# Reading a nanobody interface on a PAS domain-containing protein

The target is a PAS domain-containing protein from an unclassified Rhodospirillales bacterium, possibly just one domain of it.

Target sequence: MPMLDYWNRIRGDAFAPRWEDFNIIDLPAHIRGGMVVLDYDRAKKDFRVRFWGVDLWDMFGADLTGKWISIVKDTGMMDRFRKHGVKMLETKQVQKVLHRGETSTGETETYPVLRLPISDDGVNVTKIITVRNAKQLGRRW

Starting nanobody: QVQLVESGGGLVQAGGSLRLSCAASGFTGRIYLMAWYRQAPGKEREWVAAIDTLDGSTKYADSVKGRFTISRDNAKNTVYLQMNSLKPEDTAVYYCYVLAKNDYWGQGTQVTVSA

Predicted complex (target, then binder):
Amino acid sequence: MPMLDYWNRIRGDAFAPRWEDFNIIDLPAHIRGGMVVLDYDRAKKDFRVRFWGVDLWDMFGADLTGKWISIVKDTGMMDRFRKHGVKMLETKQVQKVLHRGETSTGETETYPVLRLPISDDGVNVTKIITVRNAKQLGRRW
Amino acid sequence: QVQLVESGGGLVQAGGSLRLSCAASGFTGRIYLMAWYRQAPGKEREWVAAIDTLDGSTKYADSVKGRFTISRDNAKNTVYLQMNSLKPEDTAVYYCYVLAKNDYWGQGTQVTVSA
């Protein structure tokens, strides 16, 4: 997994890389397109979308960059972001899951979702990166 | 029509300073970040600095930390690169980059730092 290899390279021996060392513009466009970066705010106990990949605009019908996930009314996807995000804060572990869901063409597919922590202080998870293959075309693997 | 226009390049002696500008126009959607890349002769293009449009946070390549400063004028959709304490190894064509719905690149501006 090129994204996991990149993440492992930049973190070295730390449990997670710093955001300072993570550069989304160096990622291939097809990875960026299905990527979400969430900031965790400890005071609010809520996540804010820092980056919402352009392929997800088509899937979700909007660019959610800058939105708090507690305010967005999509009960399915936002609930998964909240649930898995909270688990990531606790475990600090990479999550590799197979998600069964509907694609932009209405087909039901099983596809991998990768969730990776970011730690700006080396102790706490401060951001969460979710990567998925959001395009239905060309995903034959 | 999207346009990125770089300016401010030139010839400068080592230890000197330059300020690059990139004016972005024609965008109809969100700009996620603005950045500078550079390419020296015979080398691969490399990332230099970036500024996030959500909160203005910045990142720098290790080779330029403490010497270069990226900044943005939101009212003009213009990004700047203040380059101080320039070294001969900073000699390159500097490219403006904007990440929006698509990737956008400027034409480049030459920076030459003489010993």

The target's site combines a strand bearing R48, R50, F51 and W52 with helical residues including W19, I24, I25, R32, W57 and D58, and nearby loops. Numbering runs sequentially along each chain, without an antibody scheme, and every replacement is in the binder. All structures and effects on binding here are computed predictions, not measurements.

## 1. L54N and D103E

Problem: Is the L54N/D103E variant predicted to bind less or more avidly than the starting design?

Solution: Less avidly. Originally, L54 in CDR2 rests against target R50, and D103 in CDR3 forms a salt bridge with target R32. The variant has no reliable pose, and neither replacement can be blamed individually.

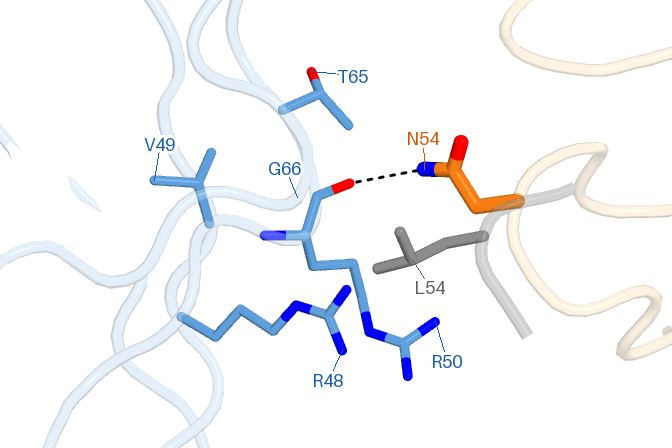
L54N near target R48, R50 and T65, with the old side chain gray, the new one orange and target residues blue. Only one of the repeated predictions is pictured each time, with dashes for its possible hydrogen bonds; a bond that most other predictions lack is treated as absent in the text.

## 2. L99F

Problem: Would L99F hurt the binder's predicted grip?

Solution: Yes, badly. L99 in CDR3 lies against target R32, and with phenylalanine no dependable binding arrangement emerges. The rigid ring may be too bulky here.

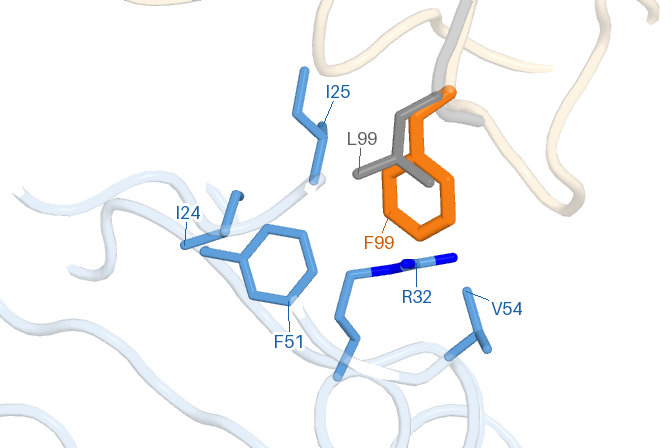
L99F, overlaid on the earlier pose, near target I24, I25, R32 and F51.

## 3. R30N and L99N

Problem: What happens to predicted binding with R30N and L99N?

Solution: It falls sharply. R30 in CDR1 normally pairs with target D63 and hydrogen-bonds to the target's T65 backbone. The variant gives up that charge and the nonpolar surface of L99. Either could matter, and its placement is too uncertain to say more.

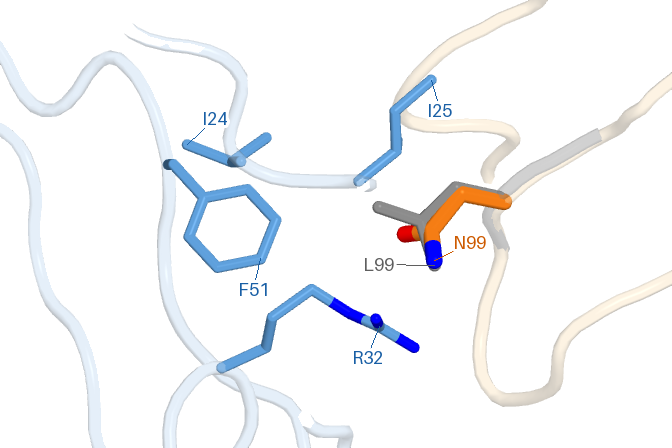
L99N, overlaid on the earlier pose, near target I24, I25, R32 and F51.

## 4. D55N

Problem: How does D55N stack up against the best design so far in predicted binding?

Solution: Far behind it. D55 in CDR2 forms a salt bridge with target R50, while the variant finds no convincing pose. Asparagine is similar in shape but neutral, which suggests that the charge matters.

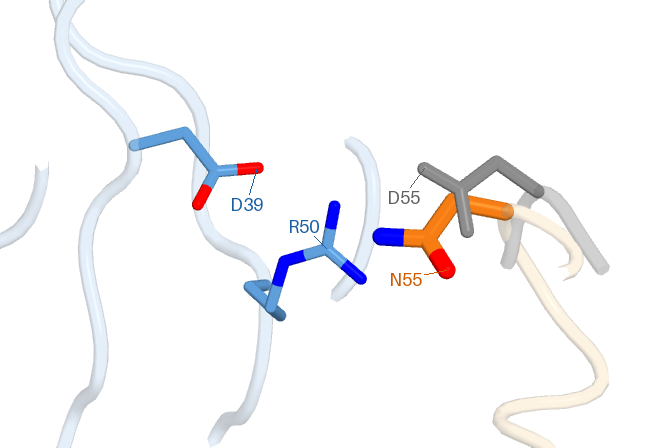
D55N, overlaid on the earlier pose, near target D39 and R50.

## 5. S57D

Problem: Can I order S57D without expecting to lose binding?

Solution: Yes, binding is predicted to improve. The CDR2 serine only grazes target R50, whereas aspartate hydrogen-bonds to target W19. Binder L54 and D55 also pick up contacts with target R48, so the benefit may extend along the loop. S57D is carried forward.

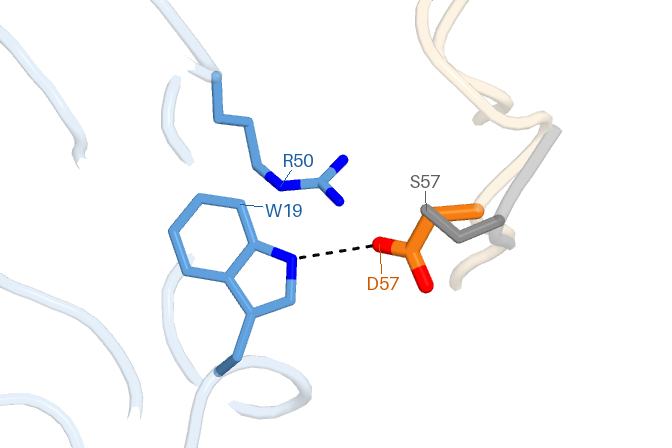
S57D beside target W19 and R50.

## 6. D55G

Problem: Is D55G predicted to bind less or more avidly than the best design so far?

Solution: Much less avidly. Glycine loses the salt bridges to target R48 and R50, and binder L54 slips off R48. Binder D57 now pairs with R50, but apparently cannot stand in for the missing acid.

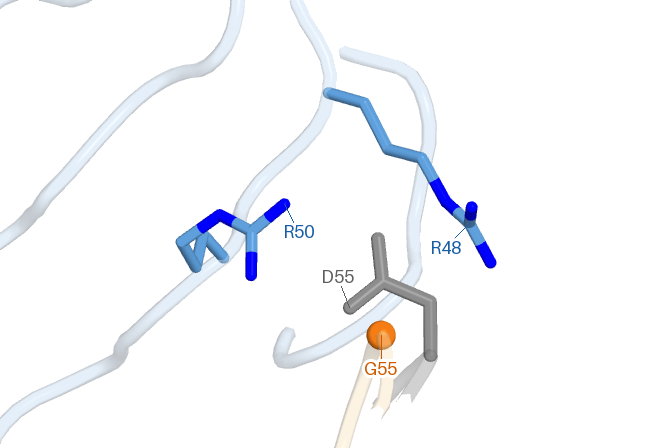
D55G beside target R48 and R50.

## 7. L33F and D57I

Problem: Would L33F with D57I hurt the predicted grip?

Solution: Yes, it would weaken it. In CDR1, F33 reaches target I24 as well as the I25 that leucine touches. Binder I57 lies against target W19 but cannot keep the aspartate's hydrogen bond, and binder R30 loses its salt bridge to target D63. These polar losses may outweigh the added packing, though the replacements are not separated.

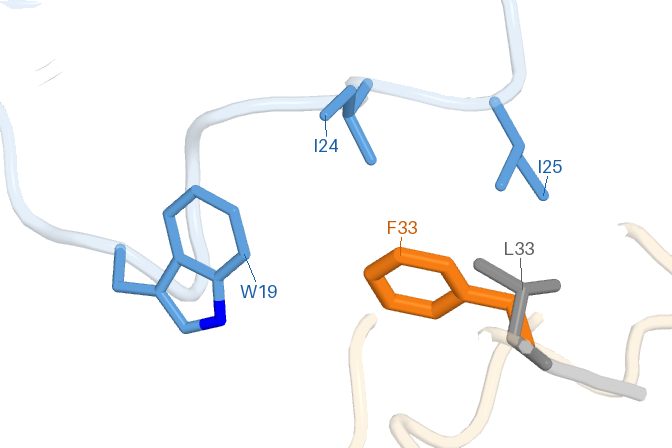
L33F near target W19, I24 and I25.

## 8. G29S

Problem: What happens to predicted binding with G29S?

Solution: It goes up. This CDR1 glycine has no lasting contact with the target, while serine settles against target W57. Even a small side chain seems to make use of that aromatic surface. G29S is kept alongside S57D.

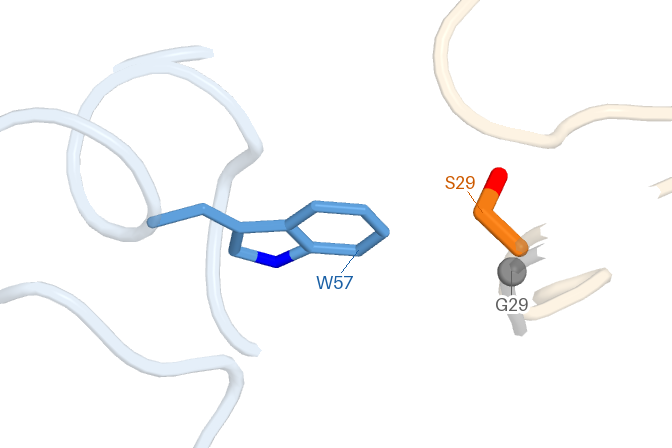
G29S beside target W57.

## 9. D55N

Problem: With S29 and D57 in the binder, how does D55N stack up in predicted binding?

Solution: Far behind the best design so far. The charge pairing with target R50 is removed, and again no trustworthy pose results. The neighboring acids, binder D52 and D57, do not appear to compensate.

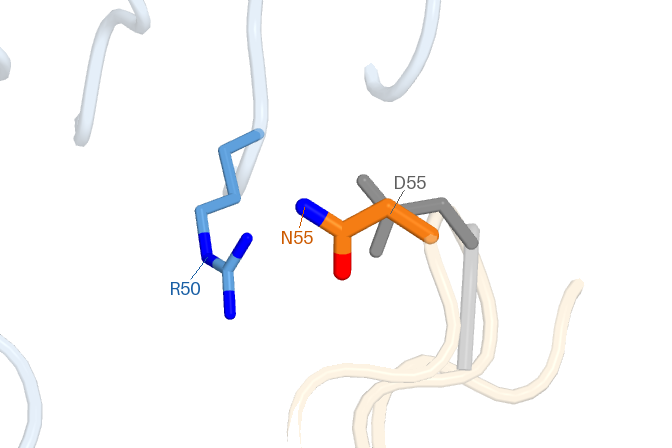
D55N beside target R50.

## 10. L99F

Problem: Can I order L99F on the current background without expecting to lose binding?

Solution: No, predicted binding drops steeply. Leucine touches target I25 and R32. Phenylalanine adds target I24 and F51, but binder framework residue W47 loses touch with I25. Crowding is a plausible cause, and a wider reach need not mean a better fit.

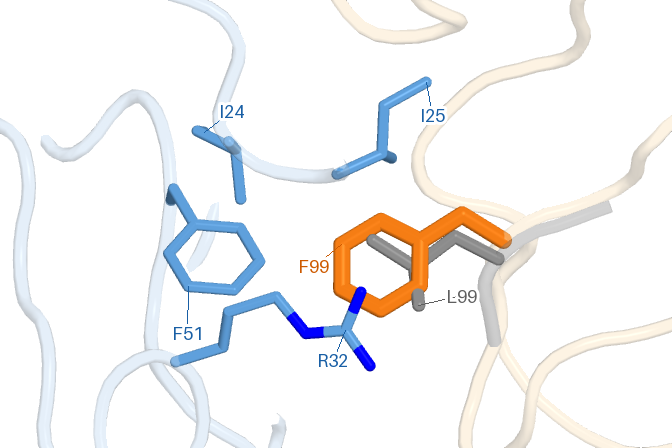
L99F among target I24, I25, R32 and F51.

## 11. L54Y

Problem: Is L54Y predicted to bind less or more avidly than the best design so far?

Solution: About equally. Leucine lies against target R48 and R50. Tyrosine keeps the R50 contact and trades R48 for a hydrogen bond to target D39, while binder L99 leaves target I25. The exchange seems even, and leucine stays.

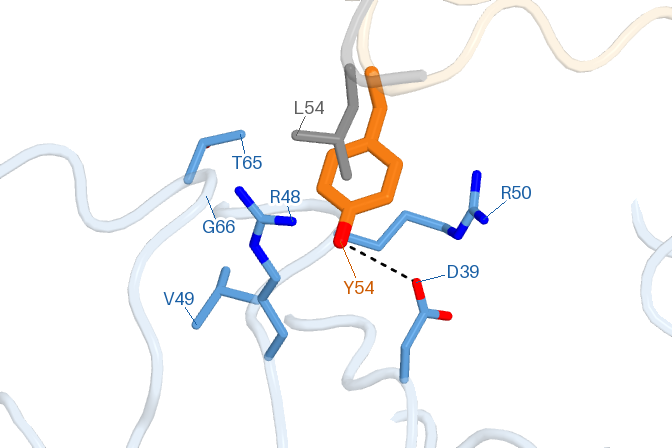
L54Y near target D39, R48 and R50.

## 12. Y32D

Problem: Would Y32D hurt the predicted grip?

Solution: Yes, it would weaken it. This CDR1 tyrosine nestles among target F51, W52, V54 and W57, hydrogen-bonding to W57 and the W52 backbone. Aspartate retains only the F51 contact. A short, charged side chain probably suits this largely aromatic patch poorly.

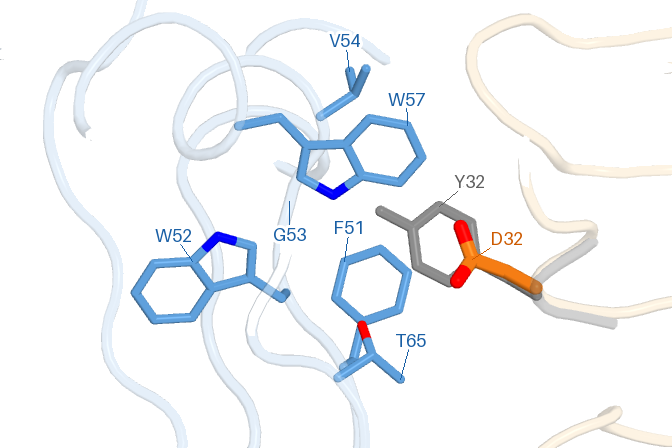
Y32D among target F51, W52, V54 and W57.

## 13. L54N

Problem: What happens to predicted binding with L54N alone?

Solution: It falls sharply. Leucine's packing on target R48 and R50 gives way to an uncertain pose. Since tyrosine is tolerated, the position probably needs a substantial nonpolar surface to lay against arginine.

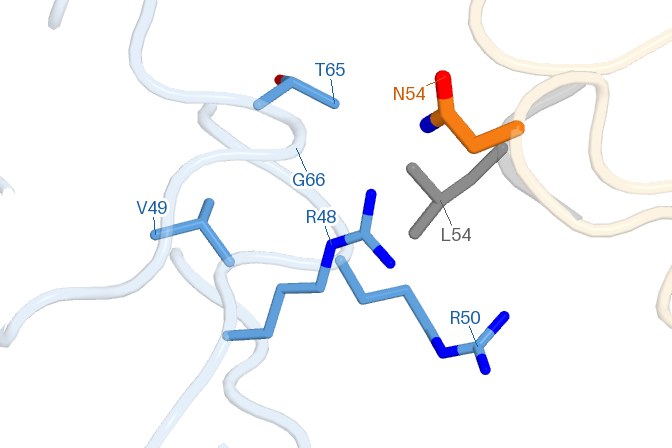
L54N near target R48, R50 and T65.

## 14. D52T

Problem: How does D52T stack up against the best design so far in predicted binding?

Solution: Far behind it. D52 in CDR2 forms a salt bridge with target R50, whereas threonine makes no consistent target contact. Binder L54 and L99 lose packing too, so this acid may help seat the wider interface.

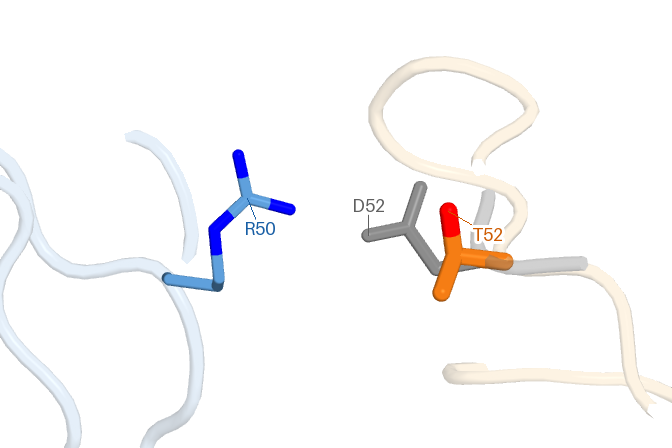
D52T beside target R50.

## 15. L33Q and D55N

Problem: Can I order L33Q with D55N without expecting to lose binding?

Solution: No, a large drop is predicted. The variant puts a polar group where leucine meets target I25, removes a charge facing target R50, and has no reliable pose. D55N is already very costly alone, so we learn little about glutamine.

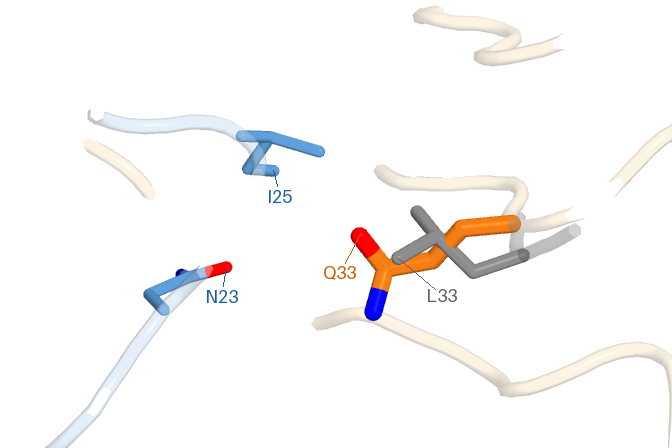
L33Q near target N23 and I25.

## 16. S29R and L33Y

Problem: Is the S29R/L33Y variant predicted to bind less or more avidly than the best design so far?

Solution: More avidly. Binder R29 keeps serine's contact with target W57 and adds a salt bridge to target D58. Binder Y33 extends leucine's coverage from target I25 to I24 and F51. These gains seem to outweigh some lost contacts at binder Y32 and L54. Both replacements are carried forward, and neither can claim sole credit.

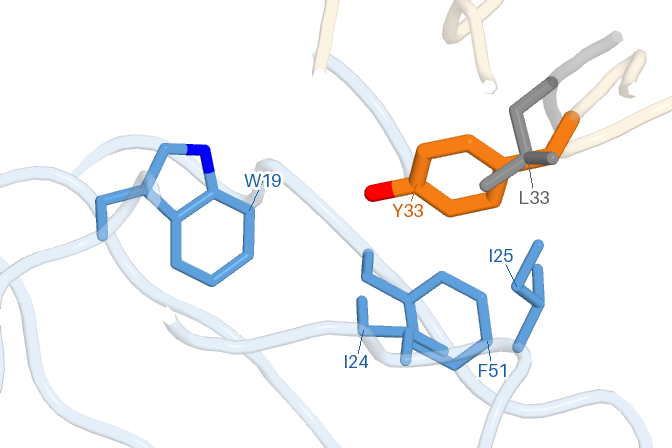
L33Y near target W19, I24, I25 and F51.

## 17. D52E and L54G

Problem: Would D52E with L54G hurt the predicted grip?

Solution: Yes, badly. Glutamate preserves the salt bridge to target R50, but glycine abandons leucine's packing there. Binder D55 also ends up near the like charge of target D39. The lost packing fits the other results at position 54, although the longer acid may contribute.

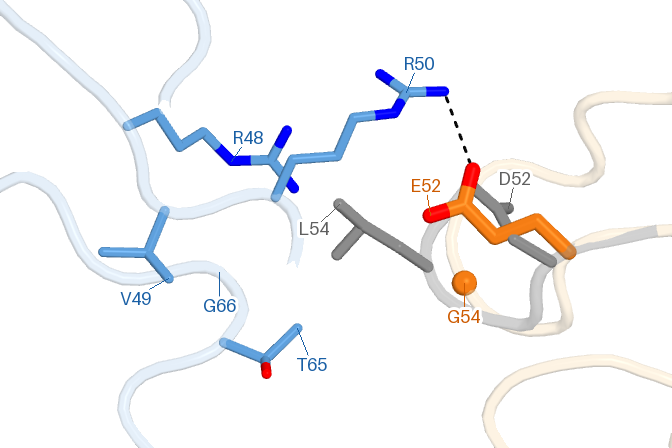
L54G and D52E near target R48, R50 and T65.

## What the target wants

The best design overall is variant 16, which differs from the start by G29R, L33Y and S57D and is predicted to bind far better.

Final nanobody: QVQLVESGGGLVQAGGSLRLSCAASGFTRRIYYMAWYRQAPGKEREWVAAIDTLDGDTKYADSVKGRFTISRDNAKNTVYLQMNSLKPEDTAVYYCYVLAKNDYWGQGTQVTVSA

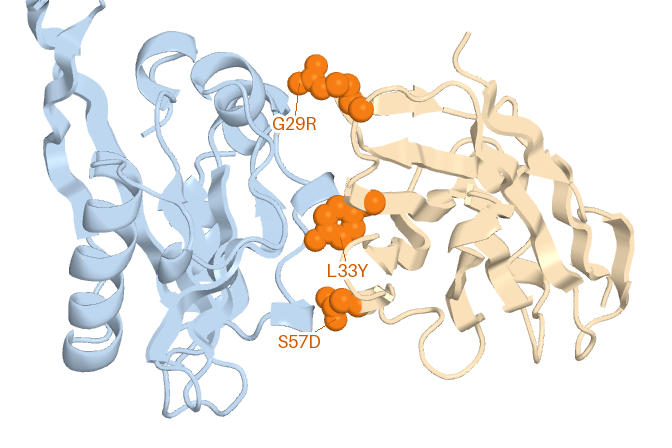
The final complex, with the target pale blue, the binder pale orange and side chains that differ from the start as orange spheres.

In CDR2, the predictions favor aspartates at 52 and 55 facing target R50, with leucine or tyrosine at 54 lying against it. Aspartate at 57 supplies a hydrogen bond to target W19.

In CDR1, they favor tyrosine at 32 against target F51 and W52. They also favor arginine at 29, reaching target W57 and D58, together with tyrosine at 33 over target I24, I25 and F51. Binder R30 pairs with target D63, though it is never varied alone.

In CDR3, they favor leucine at 99 against target I25 and R32, with binder D103 also meeting R32.

The predictions argue against neutralizing binder 52 or 55, putting a small or short polar residue at 54, replacing the ring at 32 with an acid, or enlarging 99 to phenylalanine.